Researcher: The target is an Hpt domain-containing protein from Gammaproteobacteria, and the starting design is a 94-residue minibinder.

Target: EAVFEEAGTPAEETVPAAPAPAPGRELDEEMVSIFLEEAVDILESAGQALAQWQAEPGALSSRSALQRDLHTLKGGARMAEIAEIGDLAHELEALYE

Starting design: KKRRRRRRRRRRRRGEEEEEEEEEEKKLLALLQESDNGGLLIKMAKQMIKLIEKEEDEDKEEKKEKIAKVEISMNKAKKYSKKSYKKVSKLLKQ

Predicted starting complex, target first:
Amino acid sequence: EAVFEEAGTPAEETVPAAPAPAPGRELDEEMVSIFLEEAVDILESAGQALAQWQAEPGALSSRSALQRDLHTLKGGARMAEIAEIGDLAHELEALYE
Amino acid sequence: KKRRRRRRRRRRRRGEEEEEEEEEEKKLLALLQESDNGGLLIKMAKQMIKLIEKEEDEDKEEKKEKIAKVEISMNKAKKYSKKSYKKVSKLLKQ
Repeated sequence: EAVFEEAGTPAEETVPAAPAPAPGRELDEEMVSIFLEEAVDILESAGQALAQWQAEPGALSSRSALQRDLHTLKGGARMAEIAEIGDLAHELEALYE
Repeated sequence: KKRRRRRRRRRRRRGEEEEEEEEEEKKLLALLQESDNGGLLIKMAKQMIKLIEKEEDEDKEEKKEKIAKVEISMNKAKKYSKKSYKKVSKLLKQ
């Protein structure tokens, strides 16, 4: 029950209600921005794991790292509501279960 | 209480226009990043399919079904990434 008092007490602008209150919307934009930047790193990591796996077909640790990166990409893409990336990551993840 | 409906002048119109322009710029950047990430994932998907097709494991039928699902999803992502990239390219040429 914290907390309407903070709304009355000035944070920065003391706009208690609302301008930020489309909370789903602000979270979605922030999540999208964070995800898109992190996705570059995840995809580079996955690409390196894939290349290692291609070079050594018995490298099970590289295959597991690729699957982990795809799982992370799927979760982030779905939280960012980018279904086309999330669904493809999901199907790639399932390809090597 | 005598609430009047003053026209409050929410003109926020000027503020709202600036926010709308900033949102459009964020949307443009997101479309570009989304298209680039989609293209990288599609490239990886093609490589992964090639690897699994070289493996001659006992579960060929199950692999065929999984590959078909990946190809369907890859085609959808490809169409989406092309649409996103085309929007970005059109706006950048303005």

How does the binder sit?

Modeller: Every structure and binding effect here is computed, not measured. The binder's first helix lays L41, M44, A45 and M48 against a hydrophobic target surface that includes L43, L50 and L92. Its second helix runs alongside, with K66 by target L95, V70 by target L92 and Y80 by target E84.

Researcher: What do the binder substitutions N37S, L40M and K66R do?

Modeller: Predicted binding is essentially unchanged. Serine loses asparagine's hydrogen bond to the target's L36 backbone, methionine keeps leucine's contact with target L43, and arginine shifts a hydrogen bond from the backbone of target A94 to that of L95. The starting sequence remains the working design.

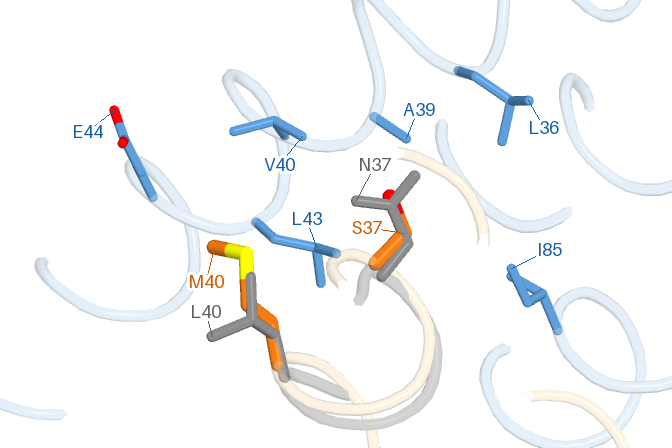
N37S and L40M near target L36 and L43, with old side chains gray, new ones orange and target residues blue. Here and below, any dashes link polar atoms that lie close in one sampled model; only those that persist from model to model count as bonds in the text.

Researcher: And E34L, L51D and K66R?

Modeller: That variant ranks far lower. Binder L34 and R66 reach target I82 and E97, respectively, but D51 gives up target W53 while hydrogen-bonding to Q54. Replacing leucine with a charge beside that aromatic ring may be the main cost.

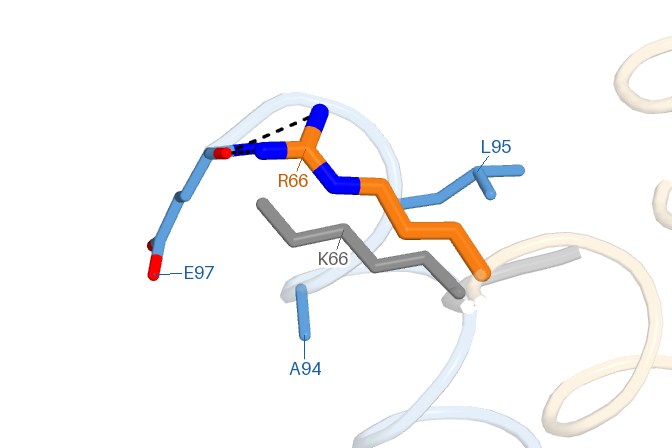
K66R beside target A94, L95 and E97.

Researcher: What about E34H, I52M and Y80K?

Modeller: It ranks about the same, despite a hydrogen bond from histidine and a salt bridge from lysine, both to target E84. Methionine preserves isoleucine's contacts with target L95 and Y96.

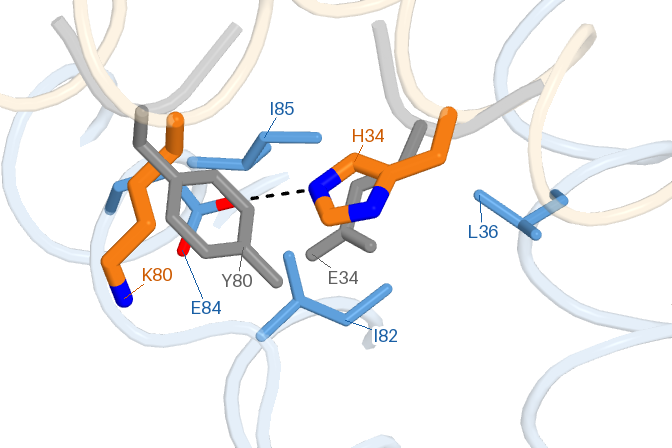
E34H and Y80K around target L36 and E84.

Researcher: How do M44N, Q47E and K76F fare?

Modeller: Predicted binding is reduced. Asparagine hydrogen-bonds to the target's L43 backbone but loses methionine's contact with target A46, and glutamate loosens from target L50. Phenylalanine only grazes the target. Thinner coverage of the hydrophobic surface is a plausible cause.

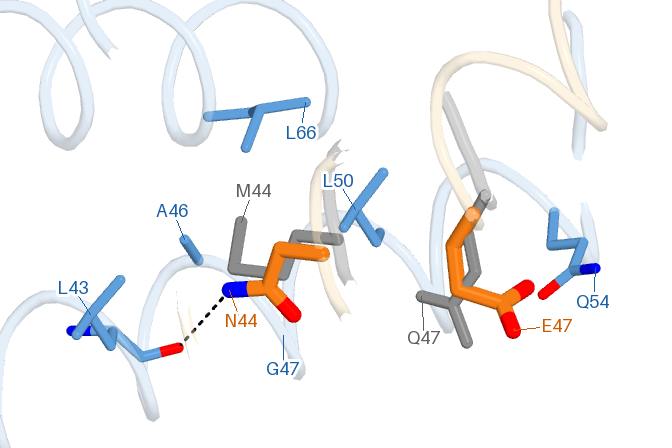
M44N and Q47E near target L43, A46 and L50.

Researcher: What happens with E23S, A30G and N37L?

Modeller: The ranking hardly moves. Serine removes a like charge near target E29, and glycine makes no lasting contact. Leucine trades the hydrogen bond to target L36 for nonpolar contacts with target F35, A39 and I85, possibly an even exchange.

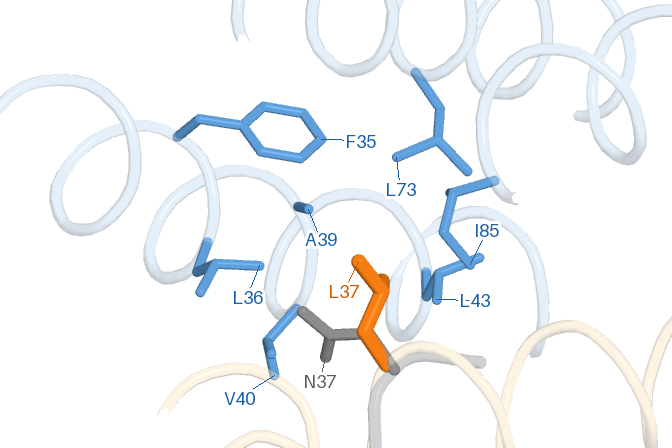
N37L among target F35, A39, L43 and I85.

Researcher: And L40Y, L41M, I67V and Y80F?

Modeller: Predicted binding stays level. Binder M41 occupies much the same hydrophobic pocket as leucine, meeting target A89 instead of L92. Tyrosine adds target G47 and phenylalanine adds target I82, while valine remains peripheral.

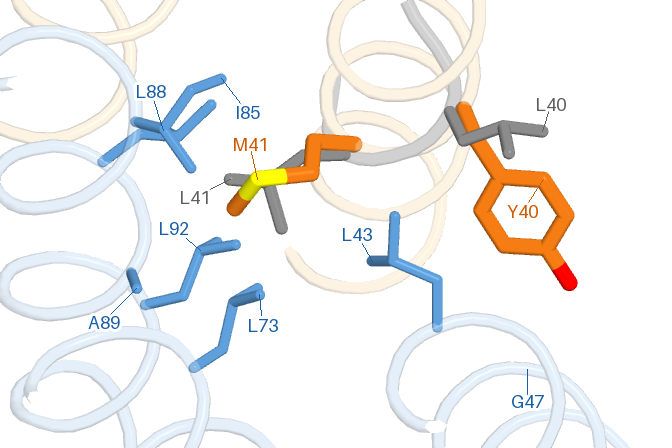
L41M and L40Y with target L43, G47 and A89.

Researcher: What of V70M, S73D and Y80R?

Modeller: This is a far poorer predicted binder, with no reliable placement on the target. Binder V70 and S73 ordinarily lie against target L92 and L88, so extra length or a charge there may disrupt the fit.

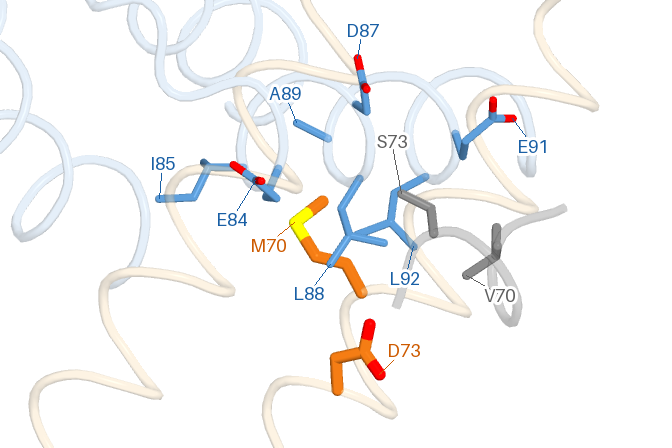
V70M and S73D near target L88 and L92, with the variant laid onto the earlier design's pose.

Researcher: How about Q33E, L51Q and M74I?

Modeller: It ranks lower. Isoleucine settles against target L88, but glutamate loses target L36. Glutamine still meets target W53 and Q54, though its polar amide may suit the tryptophan less well than leucine does.

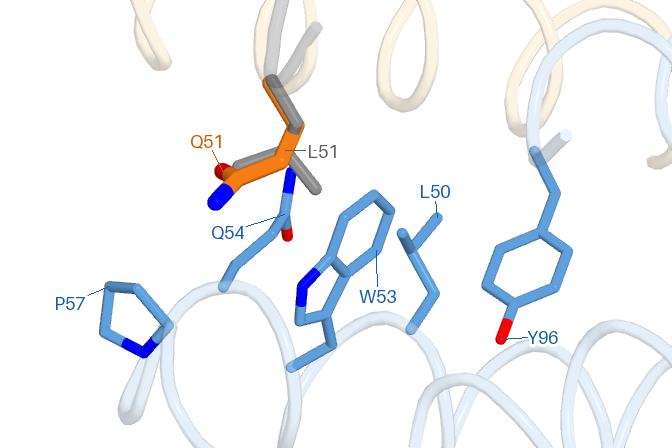
L51Q beside target W53 and Q54.

Researcher: Suppose Q33E and M74I come with K66R instead?

Modeller: That also underperforms in silico. Glutamate and isoleucine behave as before, while hydrogen bonds from binder positions 37 and 66 to the target backbone disappear. The shared pair could explain both declines, so the previous one cannot be pinned on L51Q.

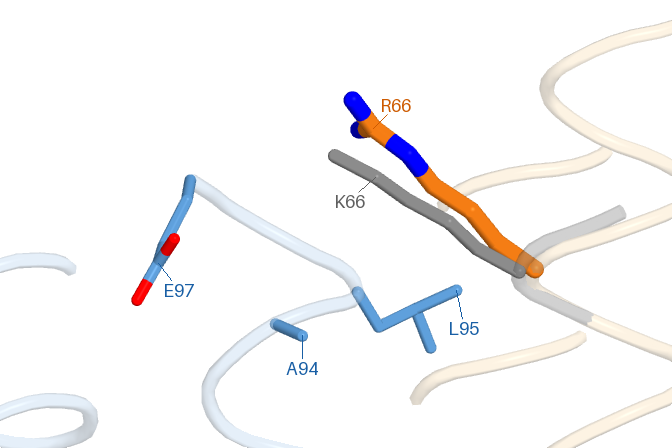
K66R near target A94 and L95.

Researcher: And Q33E with M44L and L51H?

Modeller: It ranks worse, although histidine gains a hydrogen bond to target Y96. Glutamate again leaves target L36, and binder L44 and Q47 lose target L50. Histidine's own contact with that leucine apparently does not compensate.

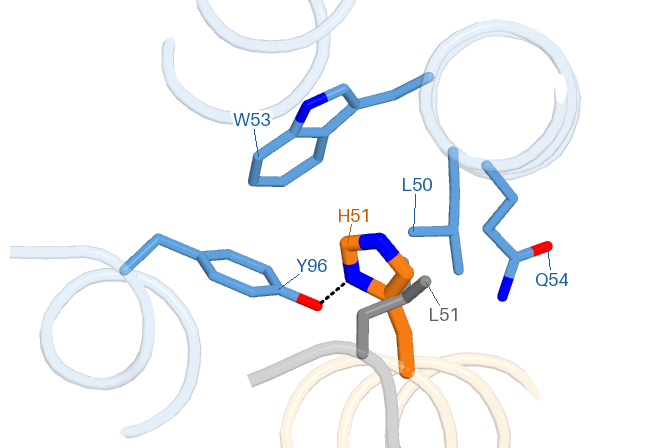
L51H among target L50, W53, Q54 and Y96.

Researcher: What comes of A30V, L41Y, A45M and M48V?

Modeller: Predicted binding is greatly reduced, and the model finds no dependable arrangement. Binder L41, A45 and M48 normally converge on target L92. Enlarging the first two may crowd that core, while shortening the third may leave a gap.

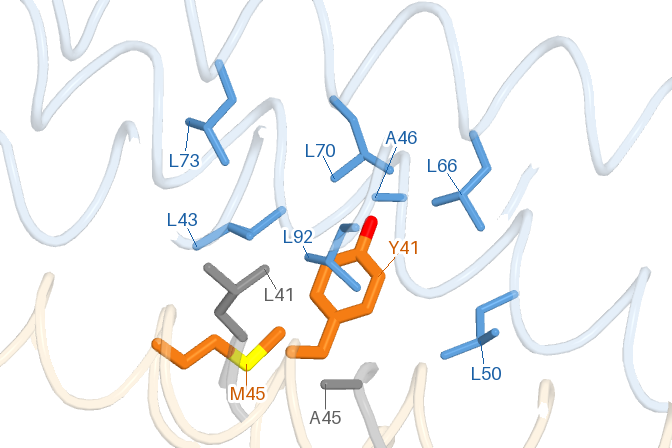
L41Y and A45M with target L43, L73 and L92.

Researcher: What about K1S, I52A and K76R?

Modeller: This variant ranks higher and becomes the working design. On the second helix, lysine only skims target E84, whereas arginine forms a salt bridge with target D87, a plausible source of the gain. Alanine keeps target L95 and the backbone hydrogen bond to target Y96. Serine has no steady partner.

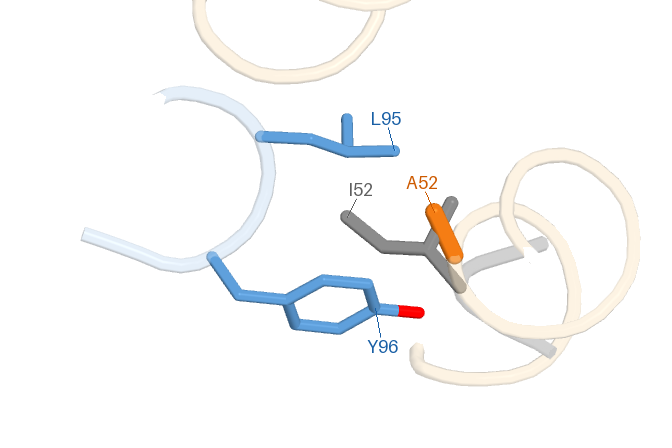
I52A beside target L95 and Y96.

Researcher: From there, what do E34A, A45L and V70I do?

Modeller: They give a much poorer predicted binder whose position is uncertain. Alanine shortens a side chain that normally meets target L36. Binder A45 and V70 both face target L92, so enlarging them together may leave it too little room.

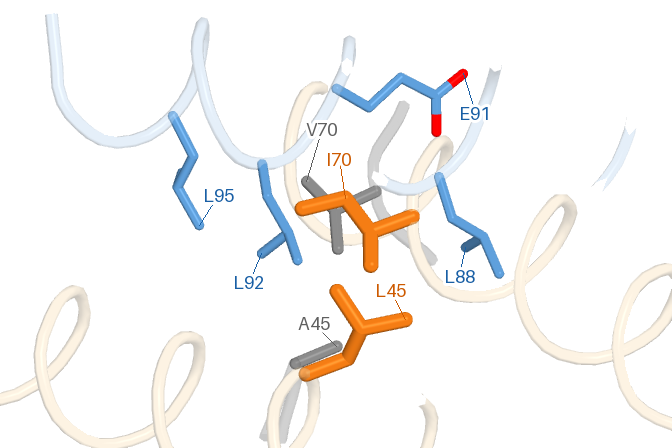
V70I and A45L around target L92 and L95.

Researcher: And A30F, L41F, E55V and A77R?

Modeller: The variant ranks lower. Binder F41 retains the pocket contacts and R77 reaches target I85 and L88, but binder E34, N37 and M44 lose target L36, L43 and L50, respectively. The bulky ring may be nudging the first helix aside.

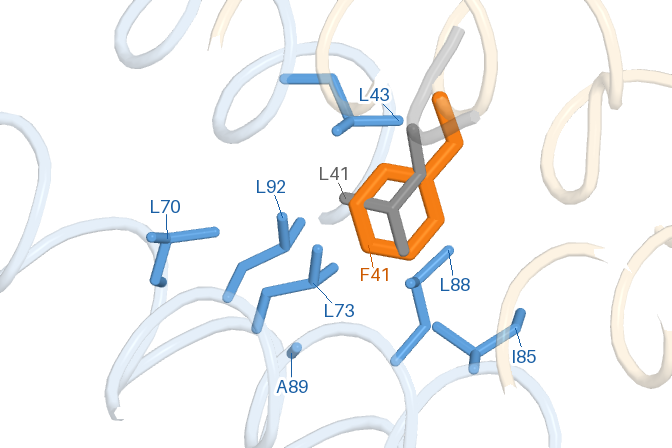
L41F among target L43, L73, I85 and L92.

Researcher: How do Q33E, G38A and Y80F fare?

Modeller: Predicted binding is improved, and all three enter the working design. Alanine's methyl group rests against target I85, which glycine scarcely reaches. Glutamate holds target L36 this time, and phenylalanine keeps target I82 and E84. Filling a small gap with alanine may explain the gain, though no variant isolates it.

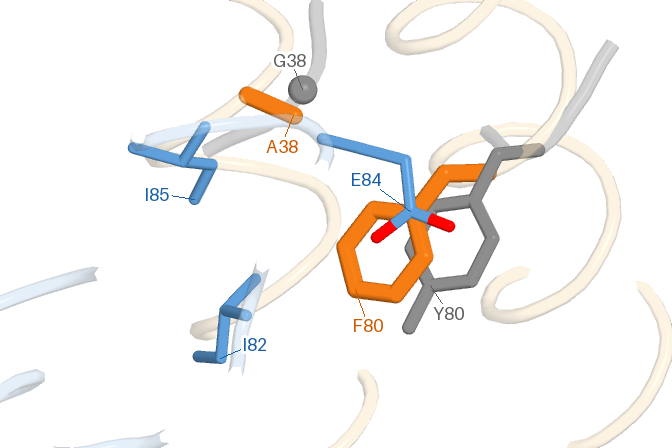
Y80F and G38A near target I82, E84 and I85, with the old binder laid onto the new pose.

Researcher: What happens with L40M, E55M, K66R and K83E?

Modeller: This outperforms the working design in silico and replaces it. In the binder's loop, M55 lies against target Y96, which glutamate only brushes. Arginine moves a hydrogen bond from the target's A94 backbone to that of E97. Binder M40 keeps target L43, and E83 has no stable contact. Since L40M and K66R appear in an earlier neutral variant, the nonpolar loop contact is a reasonable guess at the cause.

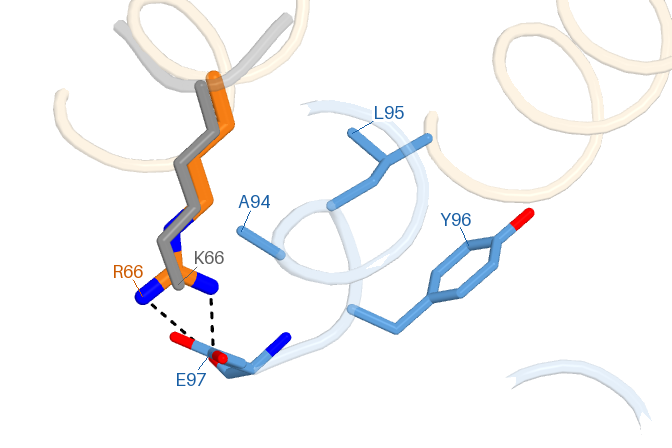
K66R with target A94, L95, Y96 and E97.

Researcher: And M40Q, A45Q and M74R?

Modeller: It ranks far worse, without a trustworthy bound arrangement. Polar or charged groups replace nonpolar ones facing target L43, L92 and L88, where burying them is probably costly. Binder position 45 also grows again.

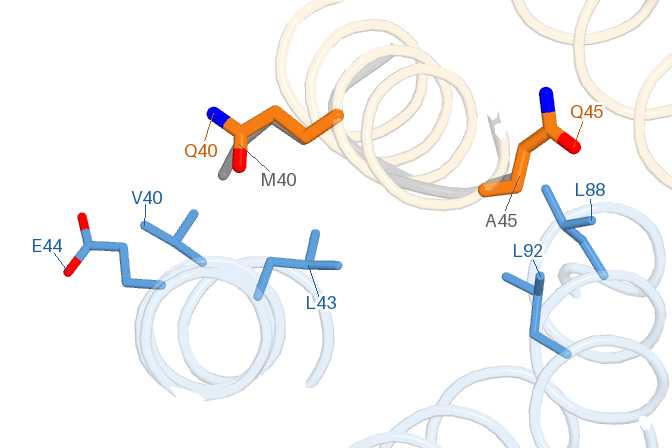
M40Q and A45Q near target L43 and L92.

Researcher: What about N37V, R66K and K69R?

Modeller: Predicted binding is about unchanged, so the working design stays. Valine swaps a hydrogen bond for nonpolar contacts with target L36, A39 and I85. Lysine regains the target's A94 backbone and arginine forms a salt bridge with target E91, with no net benefit.

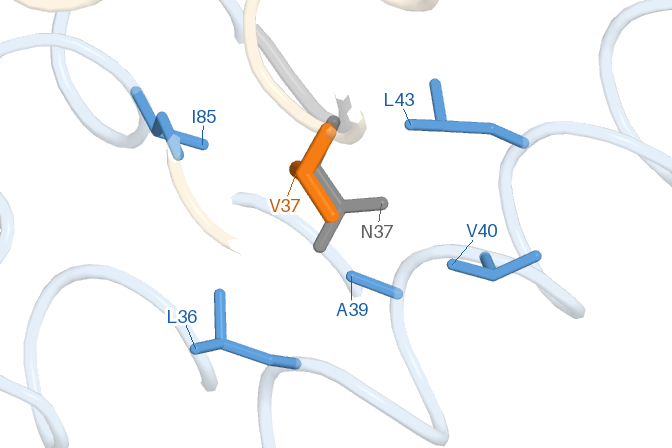
N37V among target L36, A39 and I85.

Researcher: Which design ranks best overall?

Modeller: The one carrying K1S, Q33E, G38A, L40M, I52A, E55M, K66R, K76R, Y80F and K83E. It ranks far above the start, and its interface is predicted with confidence.

Final design: SKRRRRRRRRRRRRGEEEEEEEEEEKKLLALLEESDNAGMLIKMAKQMIKLAEKMEDEDKEEKKERIAKVEISMNRAKKFSKESYKKVSKLLKQ

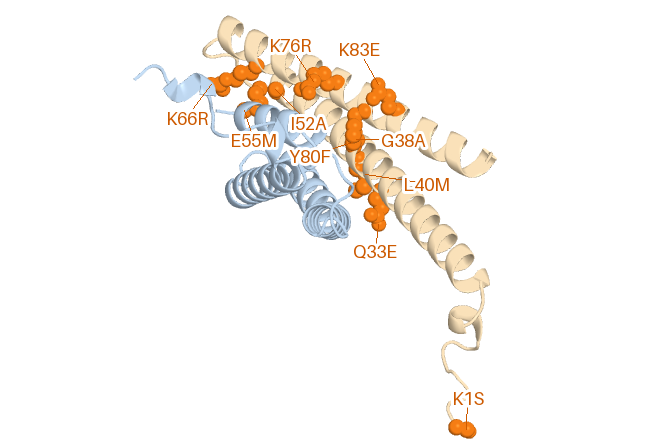
The final complex, with the target pale blue, the binder pale orange and side chains that differ from the start as orange spheres.

Researcher: So what does this target want from a binder?

Modeller: The substitutions come in groups, so lessons about single positions are inferences. The predictions favor a closely fitted hydrophobic core of binder L41, M44, M48 and V70, with a small alanine at 45 and leucine at 51 beside target W53. Around it, they favor binder A38 against target I85, M55 against target Y96, and R76 paired with target D87. Binder positions 37, 40, 66 and 80 accept more than one kind of side chain, and an extra salt bridge does not always help. The predictions argue against enlarging binder positions 45 and 70, putting an aromatic ring at 41, or bringing polar groups into the hydrophobic contacts at 44 and 51.